The target is a DUF5104 domain-containing protein from Eubacteriales.

Target sequence: MFSQNSKKDIEDINKQISSFFEFIDGDIQEYSGDCASSSENNNGNKRIELDGMYHISTSKNEYYLNFYMVYKADDVPSDIGLSKIEIATEQTVNRENFMWDTSENGIFVVRE

Starting nanobody, numbered sequentially along the chain as the target is: EVQLVESGGGLVQAGGSLRLSCVASGITYGIPNMAWYRQPPGNERDWVATIRFSLTVYADSVKGRFTVSRDNAKNTLYLQMNSLEPEDTATYYCWDYRRKIWGQGTLVTVSS

Predicted complex (target, then binder):
Amino acid sequence: MFSQNSKKDIEDINKQISSFFEFIDGDIQEYSGDCASSSENNNGNKRIELDGMYHISTSKNEYYLNFYMVYKADDVPSDIGLSKIEIATEQTVNRENFMWDTSENGIFVVRE
Amino acid sequence: EVQLVESGGGLVQAGGSLRLSCVASGITYGIPNMAWYRQPPGNERDWVATIRFSLTVYADSVKGRFTVSRDNAKNTLYLQMNSLEPEDTATYYCWDYRRKIWGQGTLVTVSS
């Protein structure tokens, strides 16, 4: 479930989901992933975040999927929930200047 | 509040080695997406290496000589620099992708 702070309507989310699946080419053959949590305390206000990255192999290409969610946010409860999913080809992720885009919440395809 | 503090810089002769550390404070666990940058005297800040979970990517100029690693128990990112050259002289910074924060930097000087 997306966070309240994402403020996306259902039509926008559906379009992003469609773009996500359209980007993936071939049949999924293998996937593996990892995730890490972090916790911080700011004057008694706790925030717990979860970052994850999955490698996905299809019959035609290799992809990395990144996700970010907020599990706890005492100061900003509207942040709680799934914030972002991003996907890129392995070739794109291996570029020397590659960075996941953290400017907006939603479901995104990272090209180039 | 999260802070990054680099250390381990100094003066070294060409061909030598140094190990830089970047300690993250203000969080309990989770610096999965980090990078090293460097700023040569009078120049812009250049990307050196990125670590995303277990995936590492290096700039061509340092590939084979520098190694990034992370100790999650200590919230510490490392940069092992071998076969140093005068062109490696710079202030080295660590960068947290999620939080968009820099450390203060640590100066590395490589003399010929």

Every structure and outcome here comes from computation, and none has been measured in an experiment.

## Candidate 1

Is predicted binding lost with Thr28Ile and Phe53Tyr? Yes, it declines, and the starting design remains the running best.

In that design, the binder's Thr28 in CDR1 makes a backbone hydrogen bond with target Ser39, while Phe53 in CDR2 rests on the target's strand residues Asp34 to Ala36 and Asp51 to Met53. The candidate has no reliable modelled placement. Tyrosine's hydroxyl may fit poorly on this patch, but either change could be responsible.

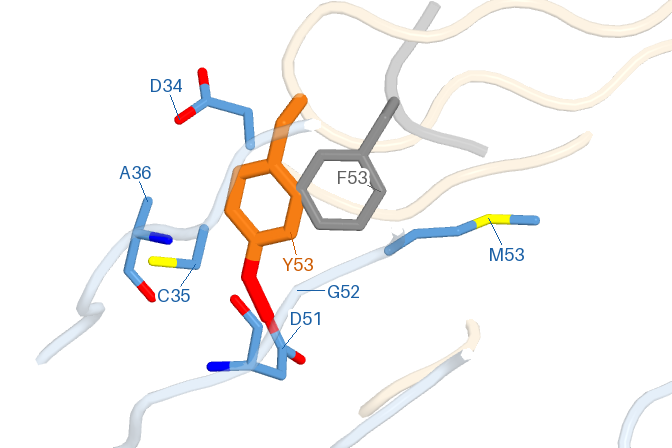
Phe53Tyr by target residues Asp34 to Ala36 and Asp51 to Met53, with the old side chain gray, the new one orange and the target blue. These views use one predicted model apiece and draw its polar contacts as dashes; the discussion ignores those that don't recur across predictions.

## Candidate 2

Is the Tyr29Trp and Arg98Leu variant worth synthesizing for tighter predicted binding? No, it is expected to bind worse.

The binder's Tyr29 only grazes target Ser37 to Ser39, whereas Arg98 in CDR3 forms a salt bridge with target Asp51 and lies against target Tyr68. Leucine cannot supply that charge, and tryptophan adds bulk to CDR1. Both are plausible costs, though the new arrangement is too uncertain to inspect.

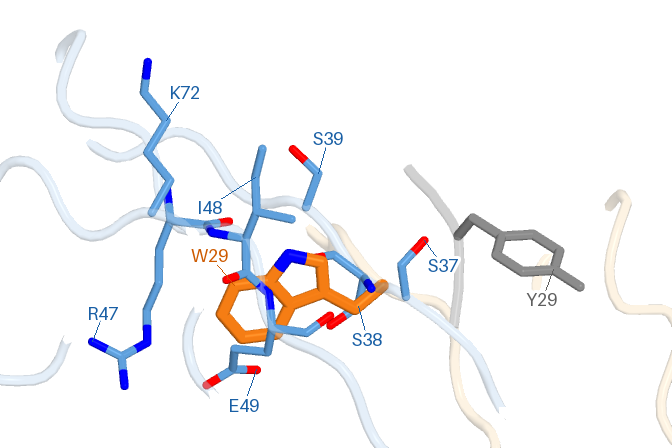
Tyr29Trp laid onto the earlier design's pose, near target Ser37 to Ser39 and Glu49.

## Candidate 3

Do Gly30Arg and Val57Asn undermine what the running best does well? No, they are predicted to build on it, and this candidate becomes the running best.

Both original residues make little contact. In CDR1, the new Arg30 forms a salt bridge with target Asp34, hydrogen bonds to the backbone of target Cys35 and packs against target Ala36. In CDR2, Asn57 hydrogen bonds to the backbone of the target's helical Val93. Each supplies a polar partner the target can use, so the credit cannot be divided.

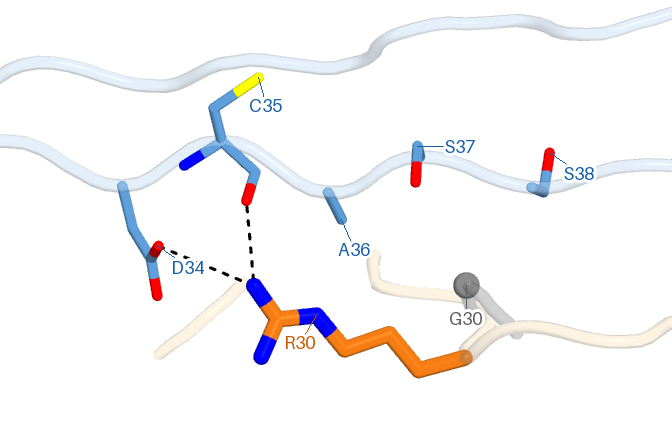
Gly30Arg alongside target residues Asp34 to Ser38.

## Candidate 4

Does predicted binding fall with Ile31Leu? No, it is preserved at about the same level, and the running best keeps Ile31.

Neither side chain at this CDR1 position holds a steady contact with the target, which probably explains why the swap matters little. Hydrogen bonds from the binder's Thr28 to target Ser39 and from its Asp60 to target Glu96 disappear without evident cost.

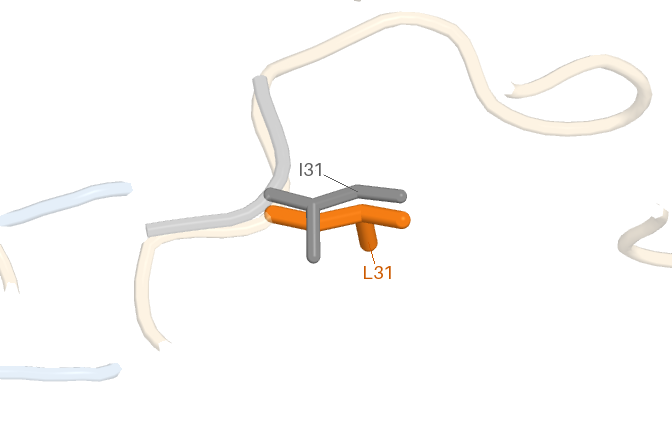
Ile31Leu, with no target residue close enough to be drawn.

## Candidate 5

Is Leu55Phe worth making if the goal is stronger predicted binding? No, it probably binds worse, so Leu55 stays.

This CDR2 leucine nestles against target Met53, Tyr64 and Val93. Phenylalanine is hydrophobic too, yet the candidate finds no dependable position on the target. The likely lesson is that this patch cares about shape, and a larger, rigid ring fits it less well.

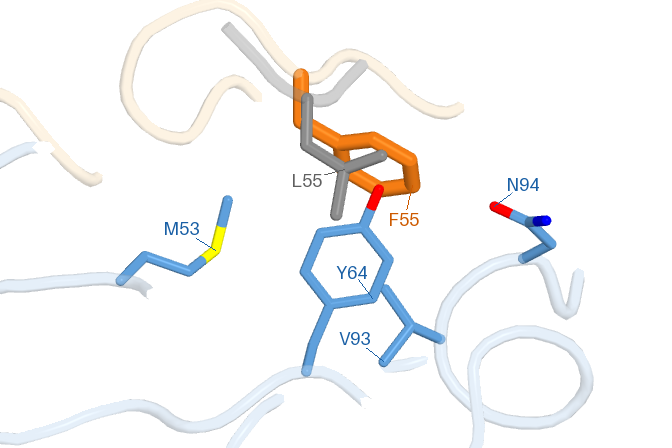
Leu55Phe near target Met53, Tyr64, Val93 and Asn94.

## Candidate 6

Do Tyr29Gly and Pro32Thr weaken the running best's predicted hold? No, they strengthen it, and both changes are carried forward.

Both CDR1 positions actually give up packing, Tyr29 on target Ser37 and Ser38, and Pro32 on target Ala36 and Asp51. However, the binder's Arg30 gains a backbone-to-backbone hydrogen bond with target Ser37, and its framework Trp47 shifts from target Glu96 to Asn97 and Met99. Adding a glycine and removing a proline may together free the loop to settle against the target's strand.

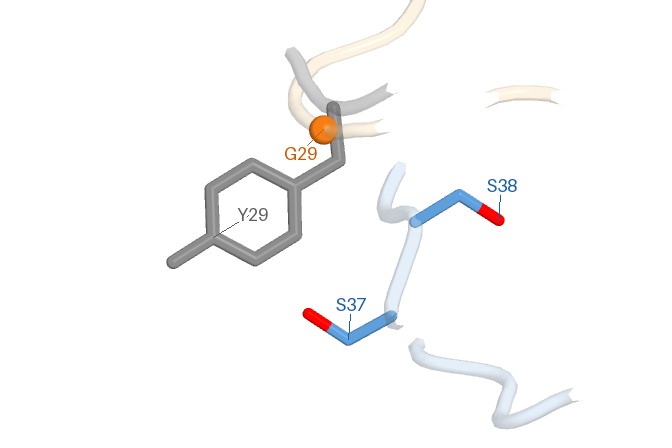
Tyr29Gly next to target Ser37 and Ser38.

## Candidate 7

Is predicted binding lost with Phe53Trp? Yes, it declines, and Phe53 is retained.

Tryptophan covers the same target residues as phenylalanine, but its neighbors suffer. The binder's Arg30 loses its hydrogen bonds to target Cys35 and Ser37, and its Arg52 trades a salt bridge with target Asp51 for packing on Met53 and Trp100. The larger ring seems to disturb the surrounding fit without reaching anything new itself.

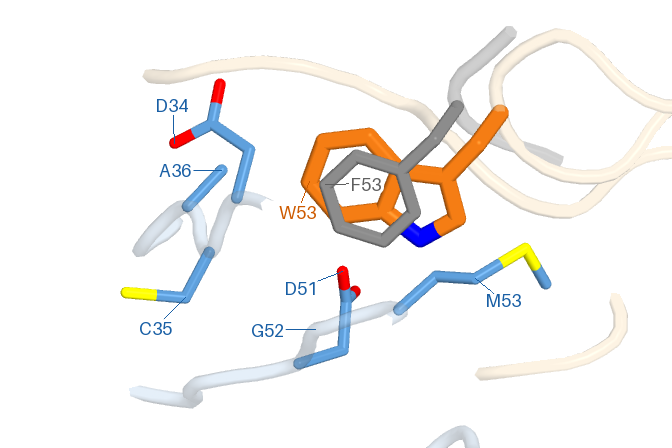
Phe53Trp over target Asp34 to Ala36 and Asp51 to Met53.

## Candidate 8

Would the Tyr97His and Arg99Leu variant repay synthesis with tighter predicted binding? Probably not; binding looks unchanged, and neither change is kept.

In CDR3, Tyr97 packs on target Thr102, while histidine lies on target Met99 instead. Leu99 gives up arginine's hydrogen bond to target Ser38 and its salt bridges to target Glu40 and Glu49. New packing by the binder's framework Tyr37 and Trp47 may compensate, or those exposed salt bridges may be worth less than they appear.

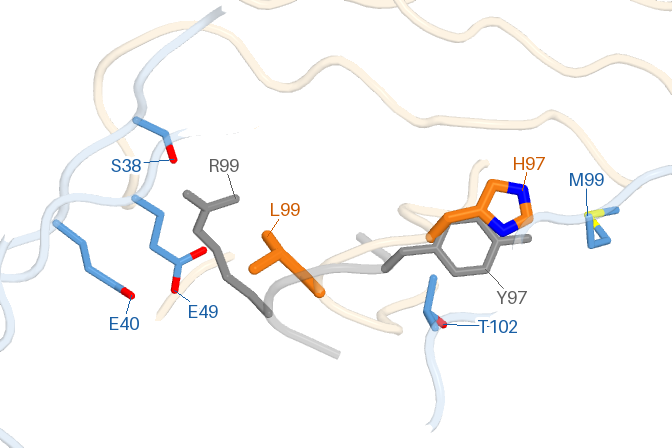
Tyr97His and Arg99Leu with target Ser38, Glu40, Glu49, Met99 and Thr102.

## Candidate 9

Does Asn33Phe undercut what the running best already achieves? No, it improves predicted binding by a large margin and becomes the running best.

Asparagine at this CDR1 position scarcely reaches target Thr102. Phenylalanine packs against both Trp100 and Thr102 in the target's loop, and the binder's Arg52 now leans on Trp100 too, though it loses its salt bridge to target Asp51. The gain belongs to this lone change, and probably comes from burying an aromatic ring against the target's tryptophan.

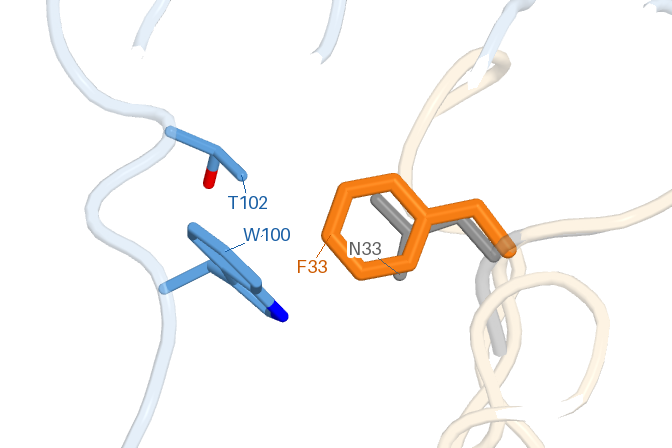
Asn33Phe beside target Trp100 and Thr102.

## Candidate 10

Does predicted binding suffer with Ile27Leu and Phe53Thr? Yes, it drops sharply, and the running best stands.

The binder's Ile27 only brushes target Ser38 to Glu40, whereas Phe53 spans the patch around target Ala36 and Gly52. No trustworthy complex emerges for the candidate. Small, polar threonine could hardly cover the same surface, making it the stronger suspect, although it is not tested alone.

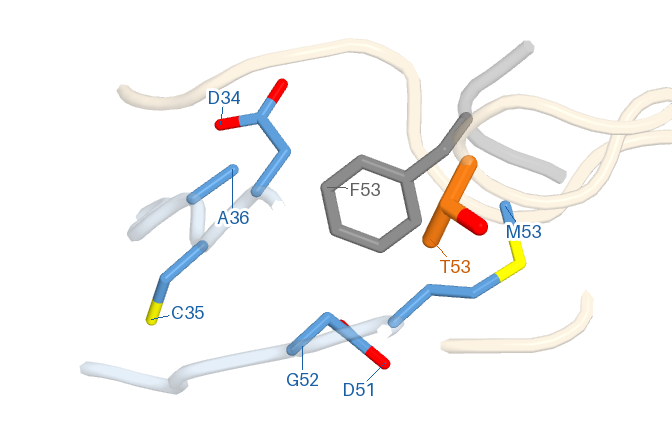
Phe53Thr laid onto the earlier design's pose, by target Asp34 to Ala36 and Asp51 to Met53.

## Candidate 11

Is the Ser54Asn and Arg99Asn variant worth synthesizing for better predicted affinity? No, it is expected to bind much worse.

CDR2 position 54 barely meets target Met53 with either residue. Asn99 abandons arginine's contacts with target Ser38, Glu40 and Glu49, and the binder also loses the Arg30 backbone bond to target Ser37 and the Arg52 salt bridge to target Glu86. Since candidate 8 tolerates losing Arg99, the missing charge alone is an incomplete explanation.

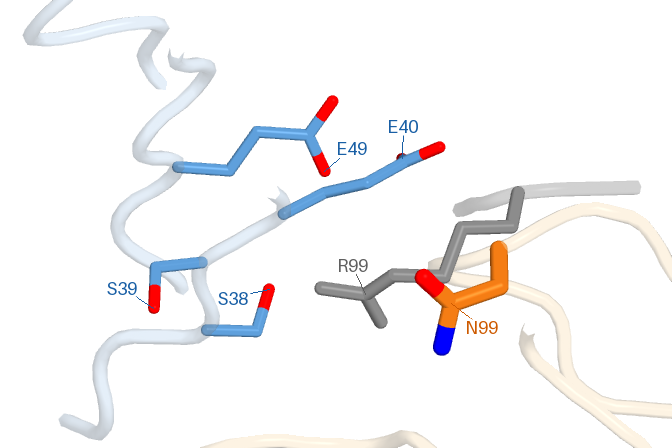
Arg99Asn near target Ser38, Ser39, Glu40 and Glu49.

## Candidate 12

Do Arg52Leu and Arg99Lys undermine the running best? Yes, severely, according to the prediction, and both arginines stay.

In CDR2, Arg52 forms a salt bridge with target Glu86 and packs on target Asn66 and Trp100; leucine rests on target Met53 and Tyr64 instead. Lys99 keeps only the salt bridge to target Glu40. The binder's Leu55 also slips off target Val93 and Trp100, so the damage may come from either change or from this wider rearrangement.

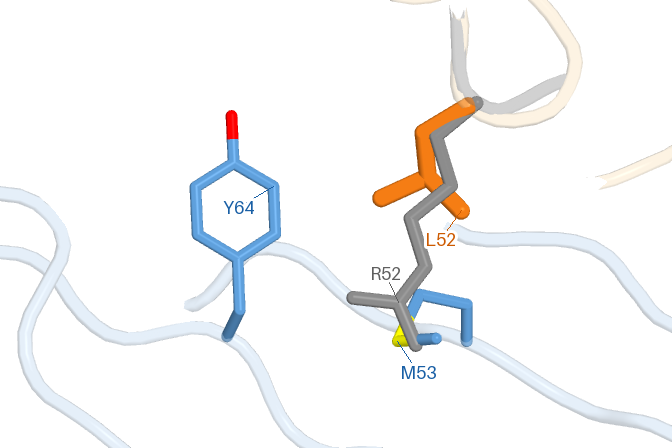
Arg52Leu with the old binder laid onto the new pose, near target Met53 and Tyr64.

## Candidate 13

Is predicted binding lost with Asn57Phe? Yes, it weakens, so Asn57 remains.

The ring packs on target Val93, Phe98 and Trp100, but it cannot make asparagine's hydrogen bond to the Val93 backbone. Meanwhile the binder's Leu55 moves from target Val93 and Trp100 to Tyr64. The added packing apparently fails to repay a lost hydrogen bond and a displaced neighbor.

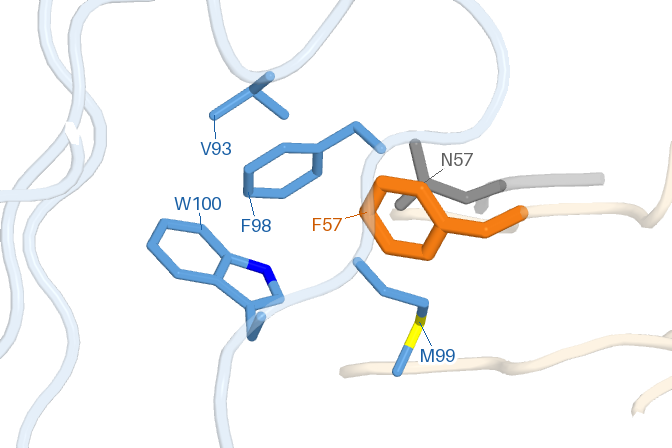
Asn57Phe among target Val93, Phe98, Met99 and Trp100.

## Candidate 14

Should the Leu55Ala and Arg99Ile variant be made if tighter predicted binding is the aim? No, it probably binds far worse.

Alanine is likely too short to replace the binder's Leu55 against target Met53, Val93 and Trp100, and isoleucine cannot pair with target Glu40 and Glu49. The candidate's placement is uncertain, and the two effects cannot be separated. Together with candidate 5, it is consistent with position 55 preferring a medium-sized side chain.

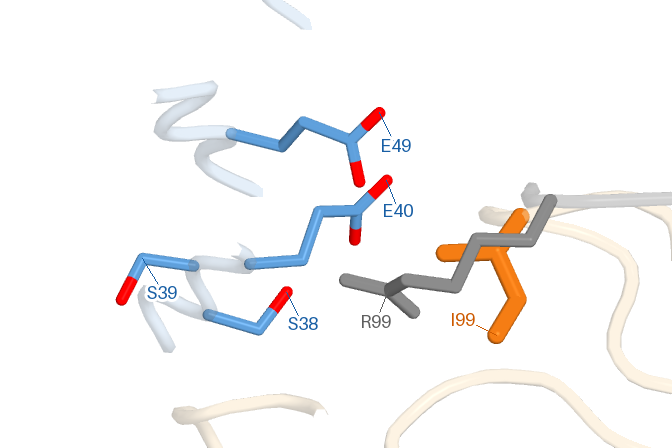
Arg99Ile laid onto the earlier design's pose, near target Ser38 to Glu40 and Glu49.

## Candidate 15

Do Phe33Tyr and Asn57Val erode the running best's strengths? Yes, predicted binding falls steeply, and neither is adopted.

Tyr33 only skims target Trp100, where phenylalanine packs on both it and Thr102. Val57 touches target Asn97 but gives up the hydrogen bond to target Val93, and the binder's Leu55 also leaves Trp100. The hold on this part of the target appears to loosen, though neither change can be singled out.

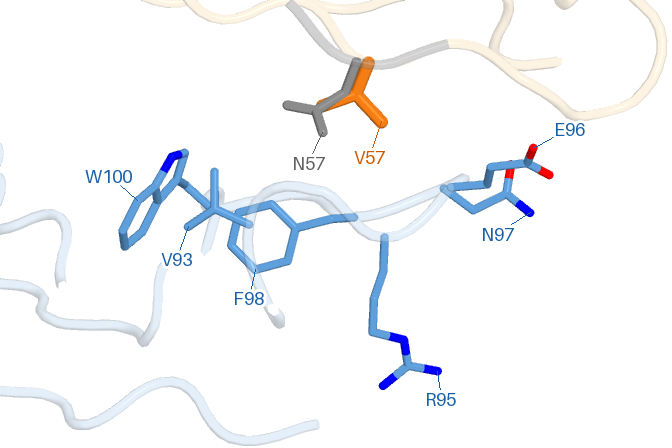
Asn57Val near target Val93, Asn97, Phe98 and Trp100.

## Candidate 16

Does predicted binding decline with Gly29Leu? Yes, by a wide margin, and Gly29 stays.

Leucine packs on target Ser38, which glycine hardly touches. Yet the binder's Arg30 loses its backbone bond to target Ser37, and its Arg99 loses the salt bridge to target Glu40. That backbone bond first appears in candidate 6, along with Gly29, suggesting that glycine's small size or flexibility lets CDR1 lie close to the strand.

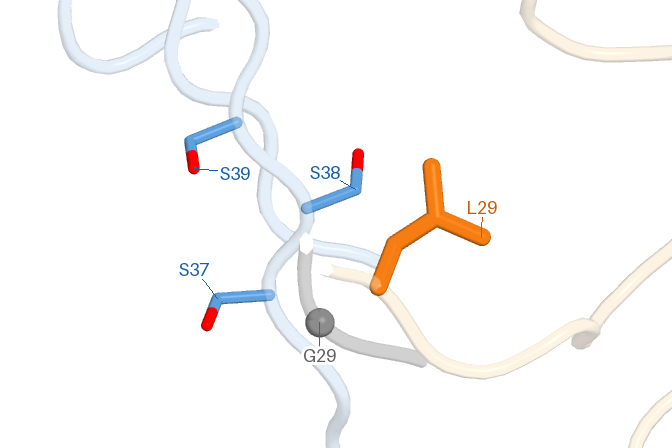
Gly29Leu against target Ser37, Ser38 and Ser39.

## Candidate 17

Is the Arg30Gly and Phe33Tyr variant worth synthesizing for tighter predicted binding? No, it is expected to bind far more weakly.

Gly30 surrenders arginine's salt bridge, hydrogen bonds and packing along target Asp34 to Ser37. Here Tyr33 keeps its packing on target Trp100 and Thr102 and even hydrogen bonds to the Trp100 backbone, although the binder's Arg52 and Leu55 both leave that tryptophan. Losing Arg30 is a plausible cause, but tyrosine may contribute, as it also features in candidate 15.

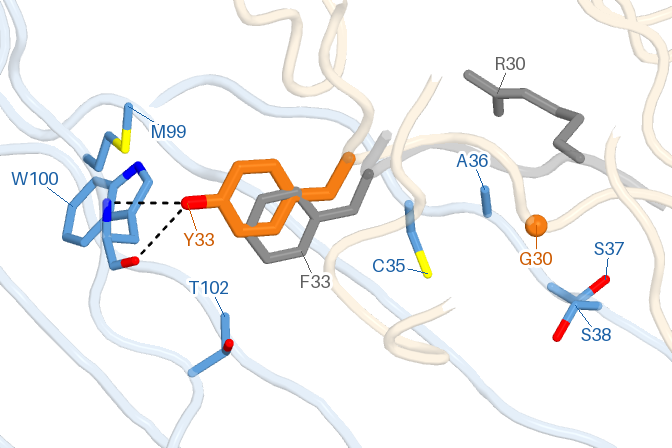
Arg30Gly and Phe33Tyr with target Cys35 to Ser38, Met99, Trp100 and Thr102.

## Candidate 18

Does Arg52Asn undermine what the running best does well? Yes, it lowers predicted binding, and Arg52 is kept.

Asparagine still touches target Trp100 and picks up target Met53, but loses the packing on target Asn66 and the salt bridge to target Glu86. The binder's Leu55 also comes away from Trp100. Like leucine in candidate 12, it is shorter and uncharged, so arginine's reach and charge both seem useful here.

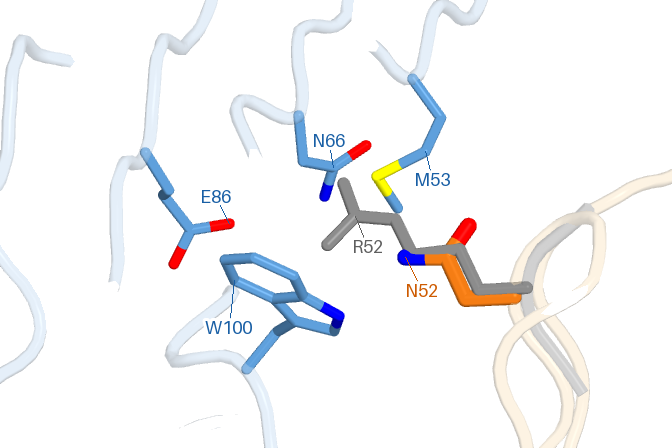
Arg52Asn with target Met53, Asn66, Glu86 and Trp100.

## Candidate 19

Is predicted binding lost with Ile27Arg and Phe33Met? Yes, it falls a long way, and the running best is unchanged.

Arg27 packs on target Ser38, which isoleucine only grazes, but finds no salt bridge. Met33 retains target Trp100 while losing Thr102, and the binder's Arg30 drops its hydrogen bond to target Cys35. A flexible chain may be a poor substitute for the flat ring, though the accompanying change leaves that unproven.

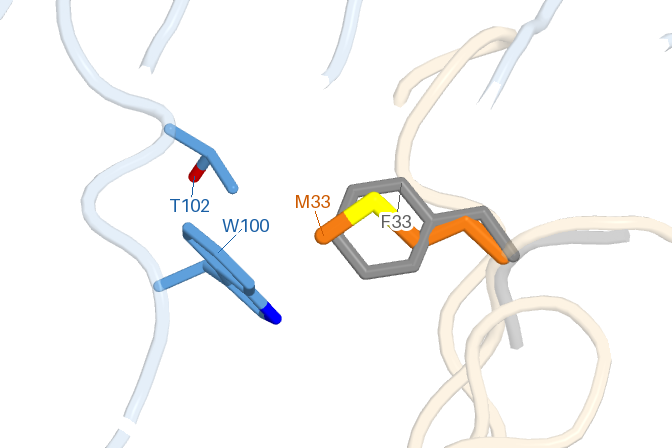
Phe33Met next to target Trp100 and Thr102.

## What this target wants

The best design overall is candidate 9, which carries Tyr29Gly, Gly30Arg, Pro32Thr, Asn33Phe and Val57Asn. Its interface is modelled with confidence, and it is predicted to bind far better than the starting nanobody.

Final sequence: EVQLVESGGGLVQAGGSLRLSCVASGITGRITFMAWYRQPPGNERDWVATIRFSLTNYADSVKGRFTVSRDNAKNTLYLQMNSLEPEDTATYYCWDYRRKIWGQGTLVTVSS

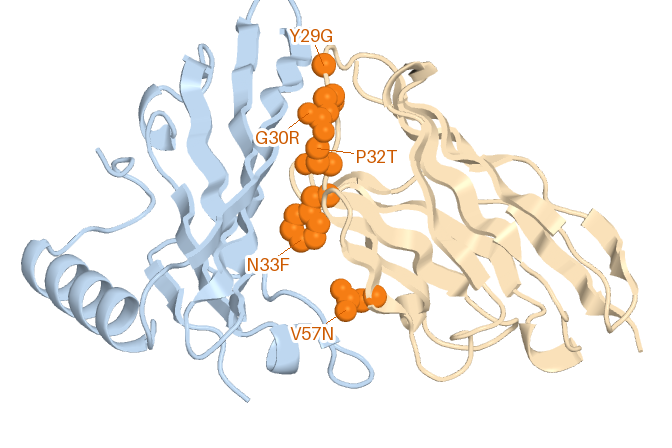
The whole final complex, with the target pale blue, the binder pale orange and the side chains that differ from the start as orange spheres.

The predictions favor well-fitted hydrophobic side chains at three binder positions: phenylalanine at 33 against target Trp100 and Thr102, phenylalanine at 53 across the strands bearing target Ala36 and Gly52, and leucine at 55 against target Met53, Val93 and Trp100. Asn33Phe is the clearest single gain.

Around these, they favor arginine at 30 for target Asp34, arginine at 52 for target Glu86, and asparagine at 57 for the backbone of target Val93. Glycine at 29, introduced with Thr32, appears to help CDR1 pair with target Ser37. In CDR3, Arg98 and Arg99 face the target's acidic Asp51, Glu40 and Glu49, but the case for them is weaker: neither is changed alone, and one candidate loses Arg99 at no clear predicted cost.

The predictions argue against bulk at 29, larger rings at 53 and 55, an aromatic at 57 and a short, neutral side chain at 52. On this target, an extra contact tends not to pay when it displaces a neighbor that already fits.